# Mutating a nanobody against a DUF6378 domain-containing protein

The target, a DUF6378 domain-containing protein: MNDREKCLREACEIVNGARNQAYGNVEDNFDRIASLWSIYLDTAVTPIDVAMMMVLLKAARVSTGGVSHYDNYVDVAGYAACAYEITKEWNGESDESNRENLVRAN

The starting nanobody, numbered sequentially along its chain: QVQLQESGGGLVQPGGSLRLSCAASGFIFRHYPMRWYRQAPGEEREFVAFILGNGVFTNYADSVKGRFTISRDNGKNTLYLQMNSLKPEDTAVYFCVAQETIVSLSWGQGTQVTVSS

Every structure and binding outcome here came from computation, and nothing was measured experimentally.

## 1. Gln99Met and Ile102Phe

The variant with Gln99Met and Ile102Phe, both in the nanobody's CDR3 loop, underperformed in silico, so the starting design remained the current lead. Gln99 had hydrogen-bonded to the backbone of target Ala44, while Ile102 had met target Asp49 through packing and a backbone hydrogen bond. Methionine lacks glutamine's amide, a plausible cost, but the variant could not be placed reliably on the target.

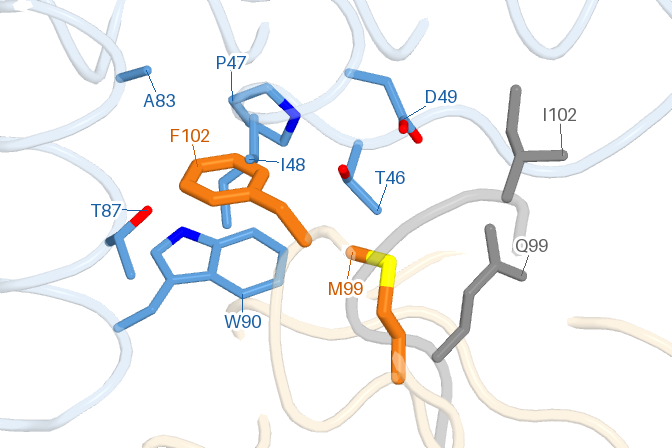
Gln99Met and Ile102Phe are overlaid on the earlier pose near target Thr46, Ile48 and Asp49, with old side chains gray, new ones orange and target residues blue. Here and below, any dashes link polar atoms that lie close in one sampled model; a bond that most other predictions lack is treated as absent in the text.

## 2. Tyr32Leu and Leu52Phe

Tyr32Leu in CDR1 and Leu52Phe in CDR2 were predicted to weaken binding. Tyr32 had rested against target Trp90, and Leu52 against target Ser35, Ser38 and Ala44. No dependable binding geometry emerged, so a lost aromatic contact and crowding by phenylalanine were only possible explanations.

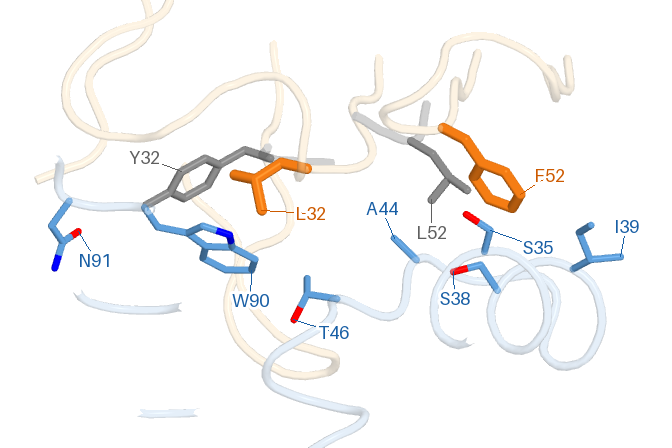
Tyr32Leu and Leu52Phe are shown with target Ser35, Ser38, Ala44 and Trp90.

## 3. Phe50Leu and Glu100Gln

Phe50Leu in CDR2 and Glu100Gln in CDR3 were predicted to stabilize the complex, and this variant became the current lead. Leu50 still touched target Thr43 and Ala44, though no longer Asp42. Gln100 kept the backbone hydrogen bond to target Thr46 and added packing against Ile48. Nearby, binder Phe57 reached target Thr43, and binder Asn59 bonded to the backbone of target Asp42. Removing a negative charge from a loop facing target Asp49 may have helped, but neither mutation was tested alone.

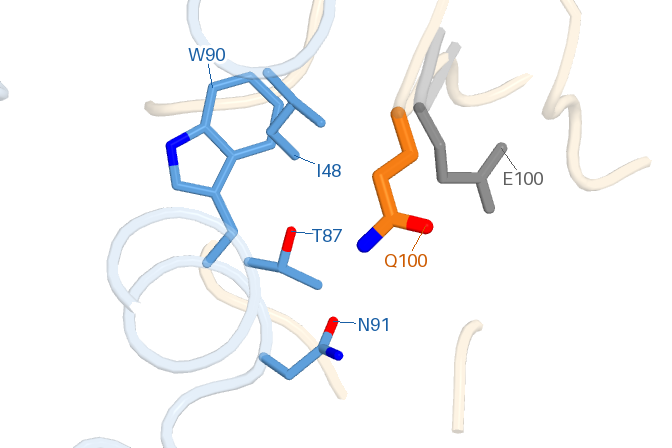
Glu100Gln is shown with target Ile48, Thr87, Trp90 and Asn91.

## 4. Arg35Ser and Leu52Pro

With Arg35Ser in CDR1 and Leu52Pro, the nanobody underperformed the current lead in silico. Arg35 had hydrogen-bonded to target Thr43, and Leu52 had covered target Ser38 and Ala44. Neither replacement held a lasting contact, probably for lack of reach. Binder Phe57 also left target Asp42, and a new hydrogen bond from binder Gln100 to target Asn91 did not compensate.

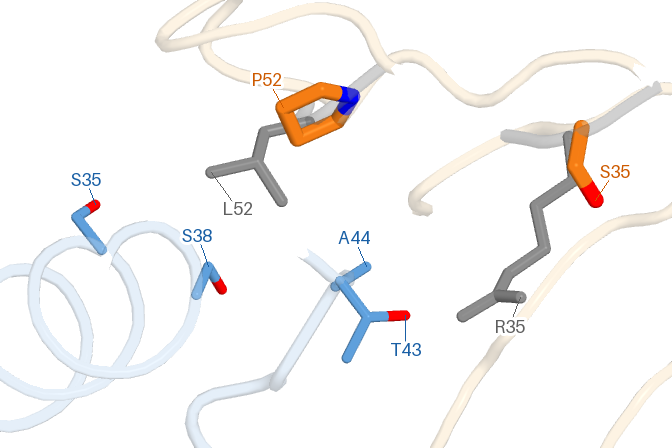
Arg35Ser and Leu52Pro appear beside target Ser35, Ser38, Thr43 and Ala44.

## 5. Tyr32Asp and Arg35Leu

Tyr32Asp and Arg35Leu were predicted to weaken binding greatly. Tyr32 had packed against target Trp90 and hydrogen-bonded to Asn91. Aspartate offers little nonpolar surface to a tryptophan, and leucine cannot reproduce arginine's bond to target Thr43. Both losses may have mattered, although the variant's placement was too uncertain to read new contacts.

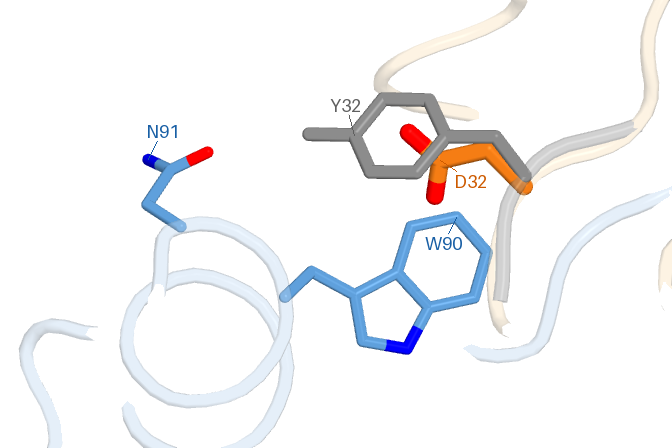
Tyr32Asp is overlaid on the earlier pose beside target Trp90 and Asn91.

## 6. Asn59Lys and Ser104Asn

Asn59Lys in CDR2 and Ser104Asn in CDR3 were predicted to strengthen binding, and both were carried forward. Asn59 had hydrogen-bonded to the backbone and side chain of target Asp42. Lys59 kept the backbone bond, packed against that aspartate and formed a salt bridge with it. Binder Asn54 also gained a hydrogen bond to target Ser35. Position 104 made no consistent contact before or after, so the charge pair was the likelier, though unisolated, cause.

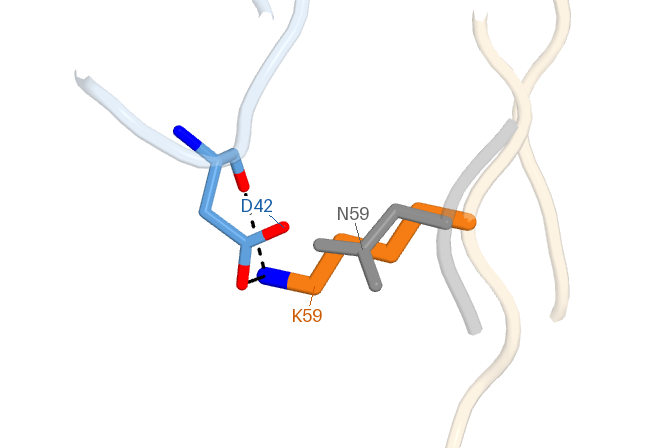
Asn59Lys is shown next to target Asp42.

## 7. Leu50Phe and Thr101Ser

Combining Leu50Phe with Thr101Ser in CDR3 was predicted to destabilize the complex. Phe50 touched target Thr43 as well as Ala44, but binder Phe57 lost its own contact with that threonine, suggesting competition for space. Thr101 had packed against target Ile48, whereas serine, one methyl group smaller, only grazed target Thr46 and Asp49.

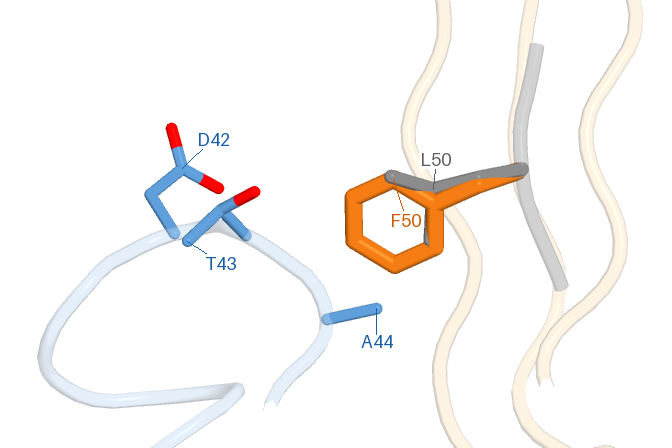
Leu50Phe appears with target Asp42, Thr43 and Ala44.

## 8. Arg35Glu and Gln100Asn

The Arg35Glu and Gln100Asn variant underperformed by a wide margin in silico. Glu35 lost the hydrogen bond to target Thr43 and brought negative charge toward an already acidic surface, which was probably unfavorable. Asn100 preserved the backbone bond to target Thr46, but its shorter side chain met target Trp90 instead of Ile48.

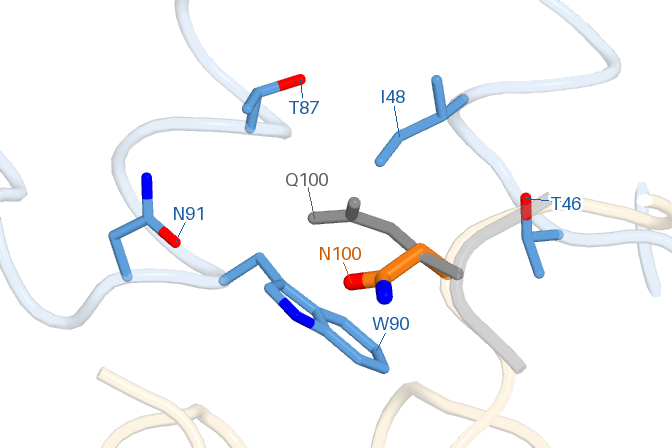
Gln100Asn is shown among target Thr46, Ile48, Trp90 and Asn91.

## 9. Leu50Ile and Lys59Asp

Leu50Ile and Lys59Asp were predicted to destabilize the complex severely. Asp59 put a negative charge beside target Asp42, probably turning attraction into repulsion. Ile50, which branches closer to the backbone than leucine, scarcely reached target Ala44. Binder Arg35, Leu52 and Asn54 lost their respective contacts with target Thr43, Ser38 and Ser35, although binder Thr101 gained one with target Asp49.

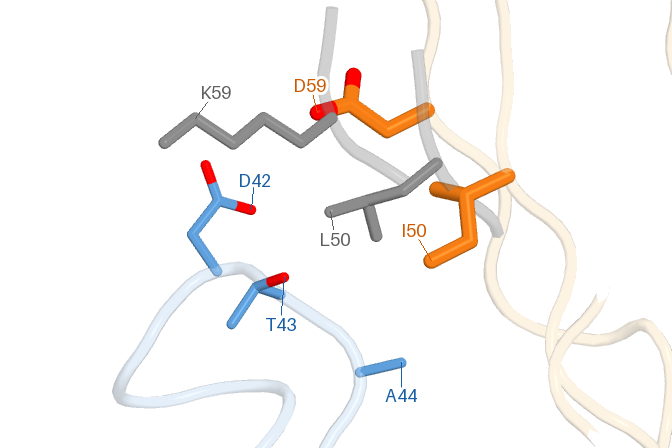
Leu50Ile and Lys59Asp appear beside target Asp42, Thr43 and Ala44.

## 10. Leu50Gln and Phe57Val

For Leu50Gln with Phe57Val, the prediction was much weaker binding. Phe57 had spanned target Ile39, Asp42 and Thr43, but valine retained only Ile39, and the polar Gln50 merely brushed target Ala44. The nanobody shifted, perhaps because CDR2 had lost nonpolar surface. Binder Ile28 left target Trp90 and Gly92 for a backbone bond with Glu89, while binder Val2 and Phe27 moved against the tryptophan.

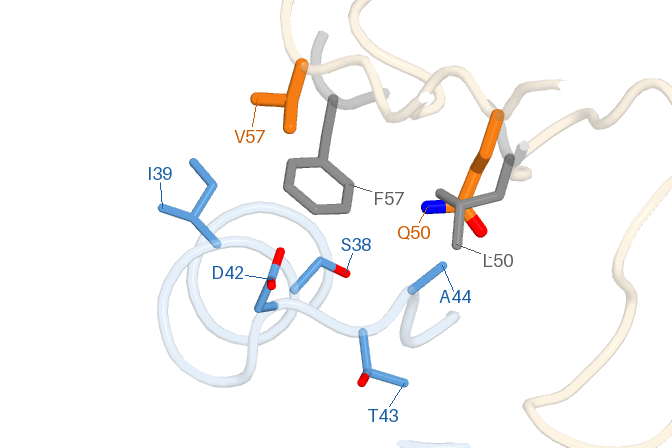
Leu50Gln and Phe57Val are shown with target Ile39, Asp42, Thr43 and Ala44.

## 11. Phe57Tyr and Thr101Ala

Phe57Tyr and Thr101Ala together underperformed the current lead in silico. Tyr57 still lay against target Ile39 and Asp42 and added a hydrogen bond to the latter, but it gave up Thr43. Ala101, like serine earlier, lost target Ile48 and only skimmed Thr46 and Asp49. The extra hydrogen bond apparently did not repay the lost packing.

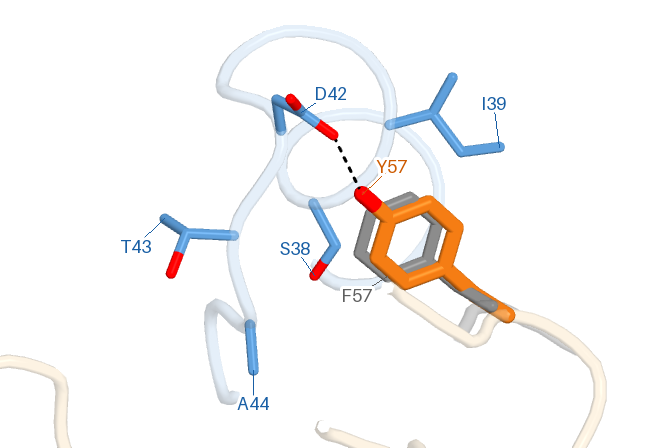
Phe57Tyr appears with target Ile39, Asp42 and Thr43.

## 12. Leu52Ile and Phe57Ile

Leu52Ile and Phe57Ile were predicted to weaken binding. Ile52 lost target Ser38 and hardly reached Ala44, while Ile57 kept only a marginal contact with target Ile39. The hydrogen bonds from binder Arg35 and Asn54 also disappeared. Since both replacements were hydrophobic, this patch seemed to depend on shape and reach too.

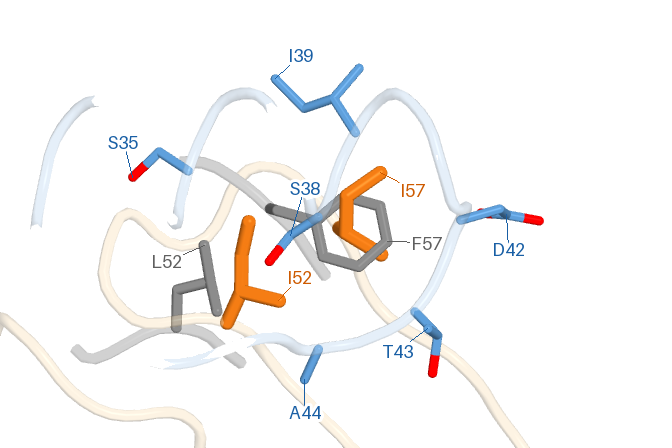
Leu52Ile and Phe57Ile are shown near target Ser38, Ile39, Thr43 and Ala44.

## 13. His31Tyr and Lys59Arg

His31Tyr in CDR1, paired with Lys59Arg, was predicted to destabilize the complex. Arg59 made the same kinds of contact with target Asp42 as lysine, including the salt bridge. His31 had packed against target Trp90, whereas Tyr31 lay against target Glu89. That pointed tentatively to position 31, without ruling out a cost from arginine.

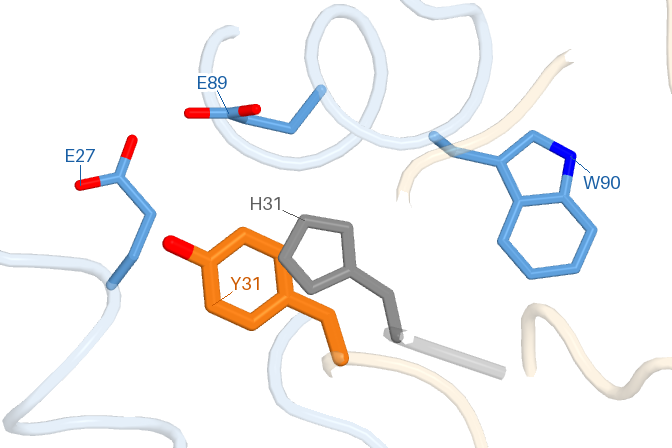
His31Tyr appears with target Glu27, Glu89 and Trp90.

## 14. Tyr32Phe and Leu105Phe

The variant carrying Tyr32Phe and the CDR3 mutation Leu105Phe outperformed the current lead in silico and replaced it. Phe32 stayed against target Trp90 but, lacking a hydroxyl, lost the hydrogen bond to target Asn91. Neither residue at position 105 made a persistent target contact. These contacts did not explain the gain.

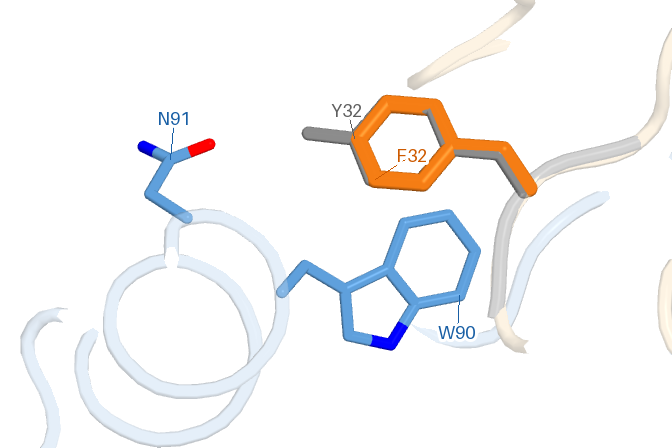
Tyr32Phe is shown beside target Trp90 and Asn91.

## 15. Gln100Val and Ile102Tyr

Gln100Val and Ile102Tyr were predicted to weaken binding. Both positions kept their backbone hydrogen bonds, suggesting that the side chains mattered. Val100 traded packing with target Ile48 and a bond to Asn91 for contact with Trp90, and Tyr102 no longer packed against target Asp49. CDR1 contacts changed too: binder His31 bonded to target Asp31 instead of Glu89, binder Ile28 exchanged target Gly92 for Glu89, and binder Phe27 met target Trp90.

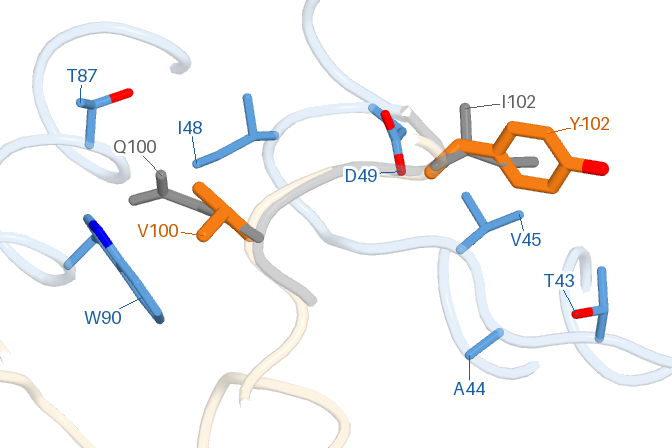
Gln100Val and Ile102Tyr appear among target Ile48, Asp49 and Trp90.

## 16. His31Met and Phe32Tyr

With His31Met and Phe32Tyr, the design underperformed heavily in silico. His31 had hydrogen-bonded to target Glu89 and packed against both Glu89 and Trp90, whereas methionine only grazed the glutamate. Tyr32 kept its packing with target Trp90 and bonded to its backbone, and binder Ile28 gained contact with target Glu89. Because earlier leads had tolerated Tyr32, losing the histidine was plausibly the larger cost.

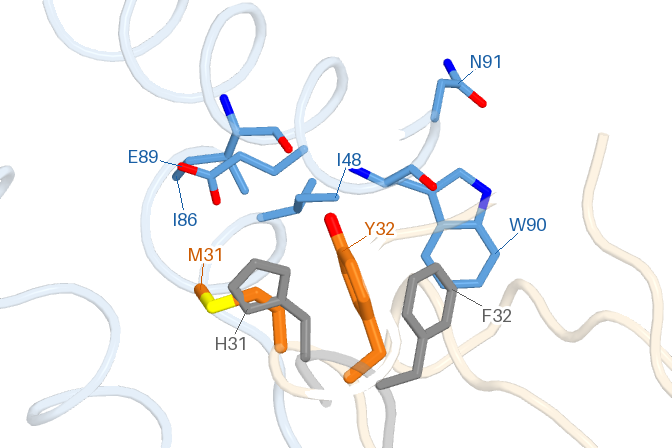
His31Met and Phe32Tyr are shown with target Glu89, Trp90 and Asn91.

## 17. Ile28Phe and Phe32Gln

The CDR1 mutations Ile28Phe and Phe32Gln were predicted to destabilize the complex. Both new residues touched target Trp90, and Phe28 kept the backbone bond to it while exchanging target Gly92 for Asn101. However, the nanobody moved, binder His31 lost its bond to target Glu89, and binder Gln100 left target Ile48. Those indirect losses may have accounted for the result.

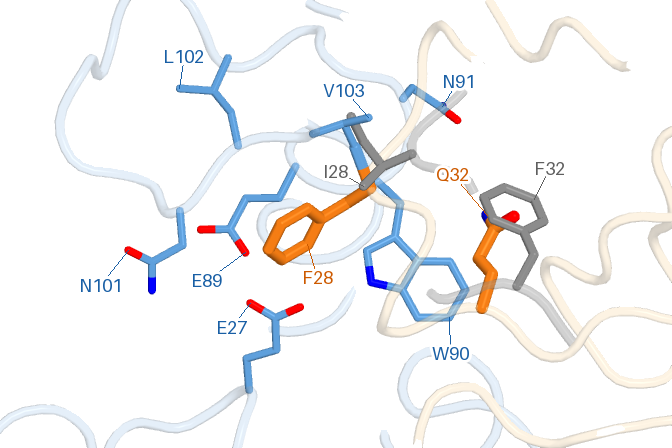
Ile28Phe and Phe32Gln appear near target Glu89, Trp90, Asn91 and Asn101.

## 18. Val56Pro and Phe57Val

Val56Pro and Phe57Val, both in CDR2, underperformed the current lead in silico. Val56 had only brushed target Ser35, but Phe57 had covered target Ile39, Asp42 and Thr43, and neither replacement maintained a contact. Binder Leu52 also lost target Ser38, and binder Asn54 its bond to target Ser35. Removing the ring probably hurt, and proline may have distorted the loop.

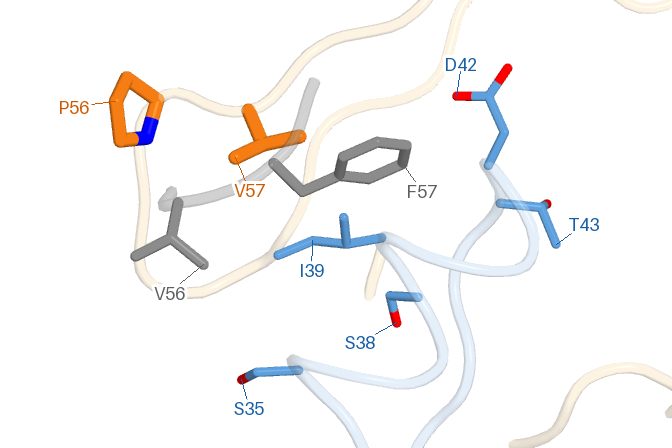
Val56Pro and Phe57Val are shown with target Ser35, Ile39, Asp42 and Thr43.

## What the predictions favored

Variant 14 was the best overall and far outperformed the starting nanobody in silico, although its modelled interface was only moderately confident. It carried Tyr32Phe, Phe50Leu, Asn59Lys, Glu100Gln, Ser104Asn and Leu105Phe.

Its sequence: QVQLQESGGGLVQPGGSLRLSCAASGFIFRHFPMRWYRQAPGEEREFVALILGNGVFTKYADSVKGRFTISRDNGKNTLYLQMNSLKPEDTAVYFCVAQQTIVNFSWGQGTQVTVSS

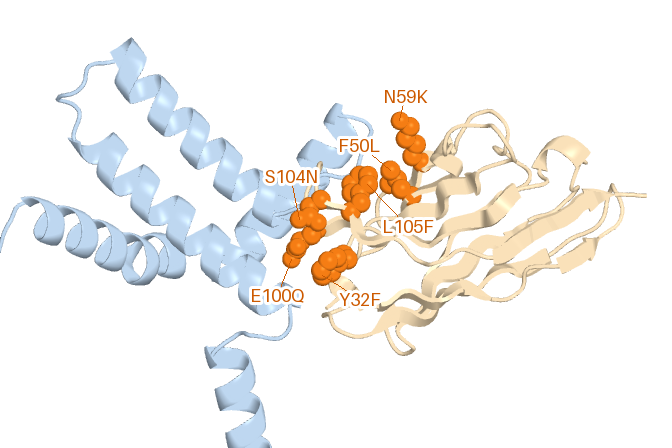
The whole final complex is shown with the target pale blue, the binder pale orange and side chains that differ from the start as orange spheres.

Because mutations always came in pairs, preferences at single positions remained inferences. Along target Ser35 to Ala44, the predictions favored well-fitted nonpolar side chains on the binder: leucines at 50 and 52 and phenylalanine at 57. Polar partners surrounded them, with binder Lys59 pairing with target Asp42, and binder Arg35 and Asn54 bonding to target Thr43 and Ser35, respectively.

Around target Trp90, they favored packing by binder Ile28, His31, Pro33 and an aromatic residue at 32, while binder Arg30 and His31 engaged target Glu89. In CDR3, they favored glutamines at 99 and 100, Thr101 against target Ile48, and Ile102 against target Asp49, supported by backbone hydrogen bonds from positions 100 and 102.

The changes to avoid, by these predictions, were acidic residues at binder positions 32, 35 and 59, prolines at 52 and 56, smaller side chains at 57 and 101, isoleucine in place of the CDR2 leucines, and the loss of His31 or Arg35.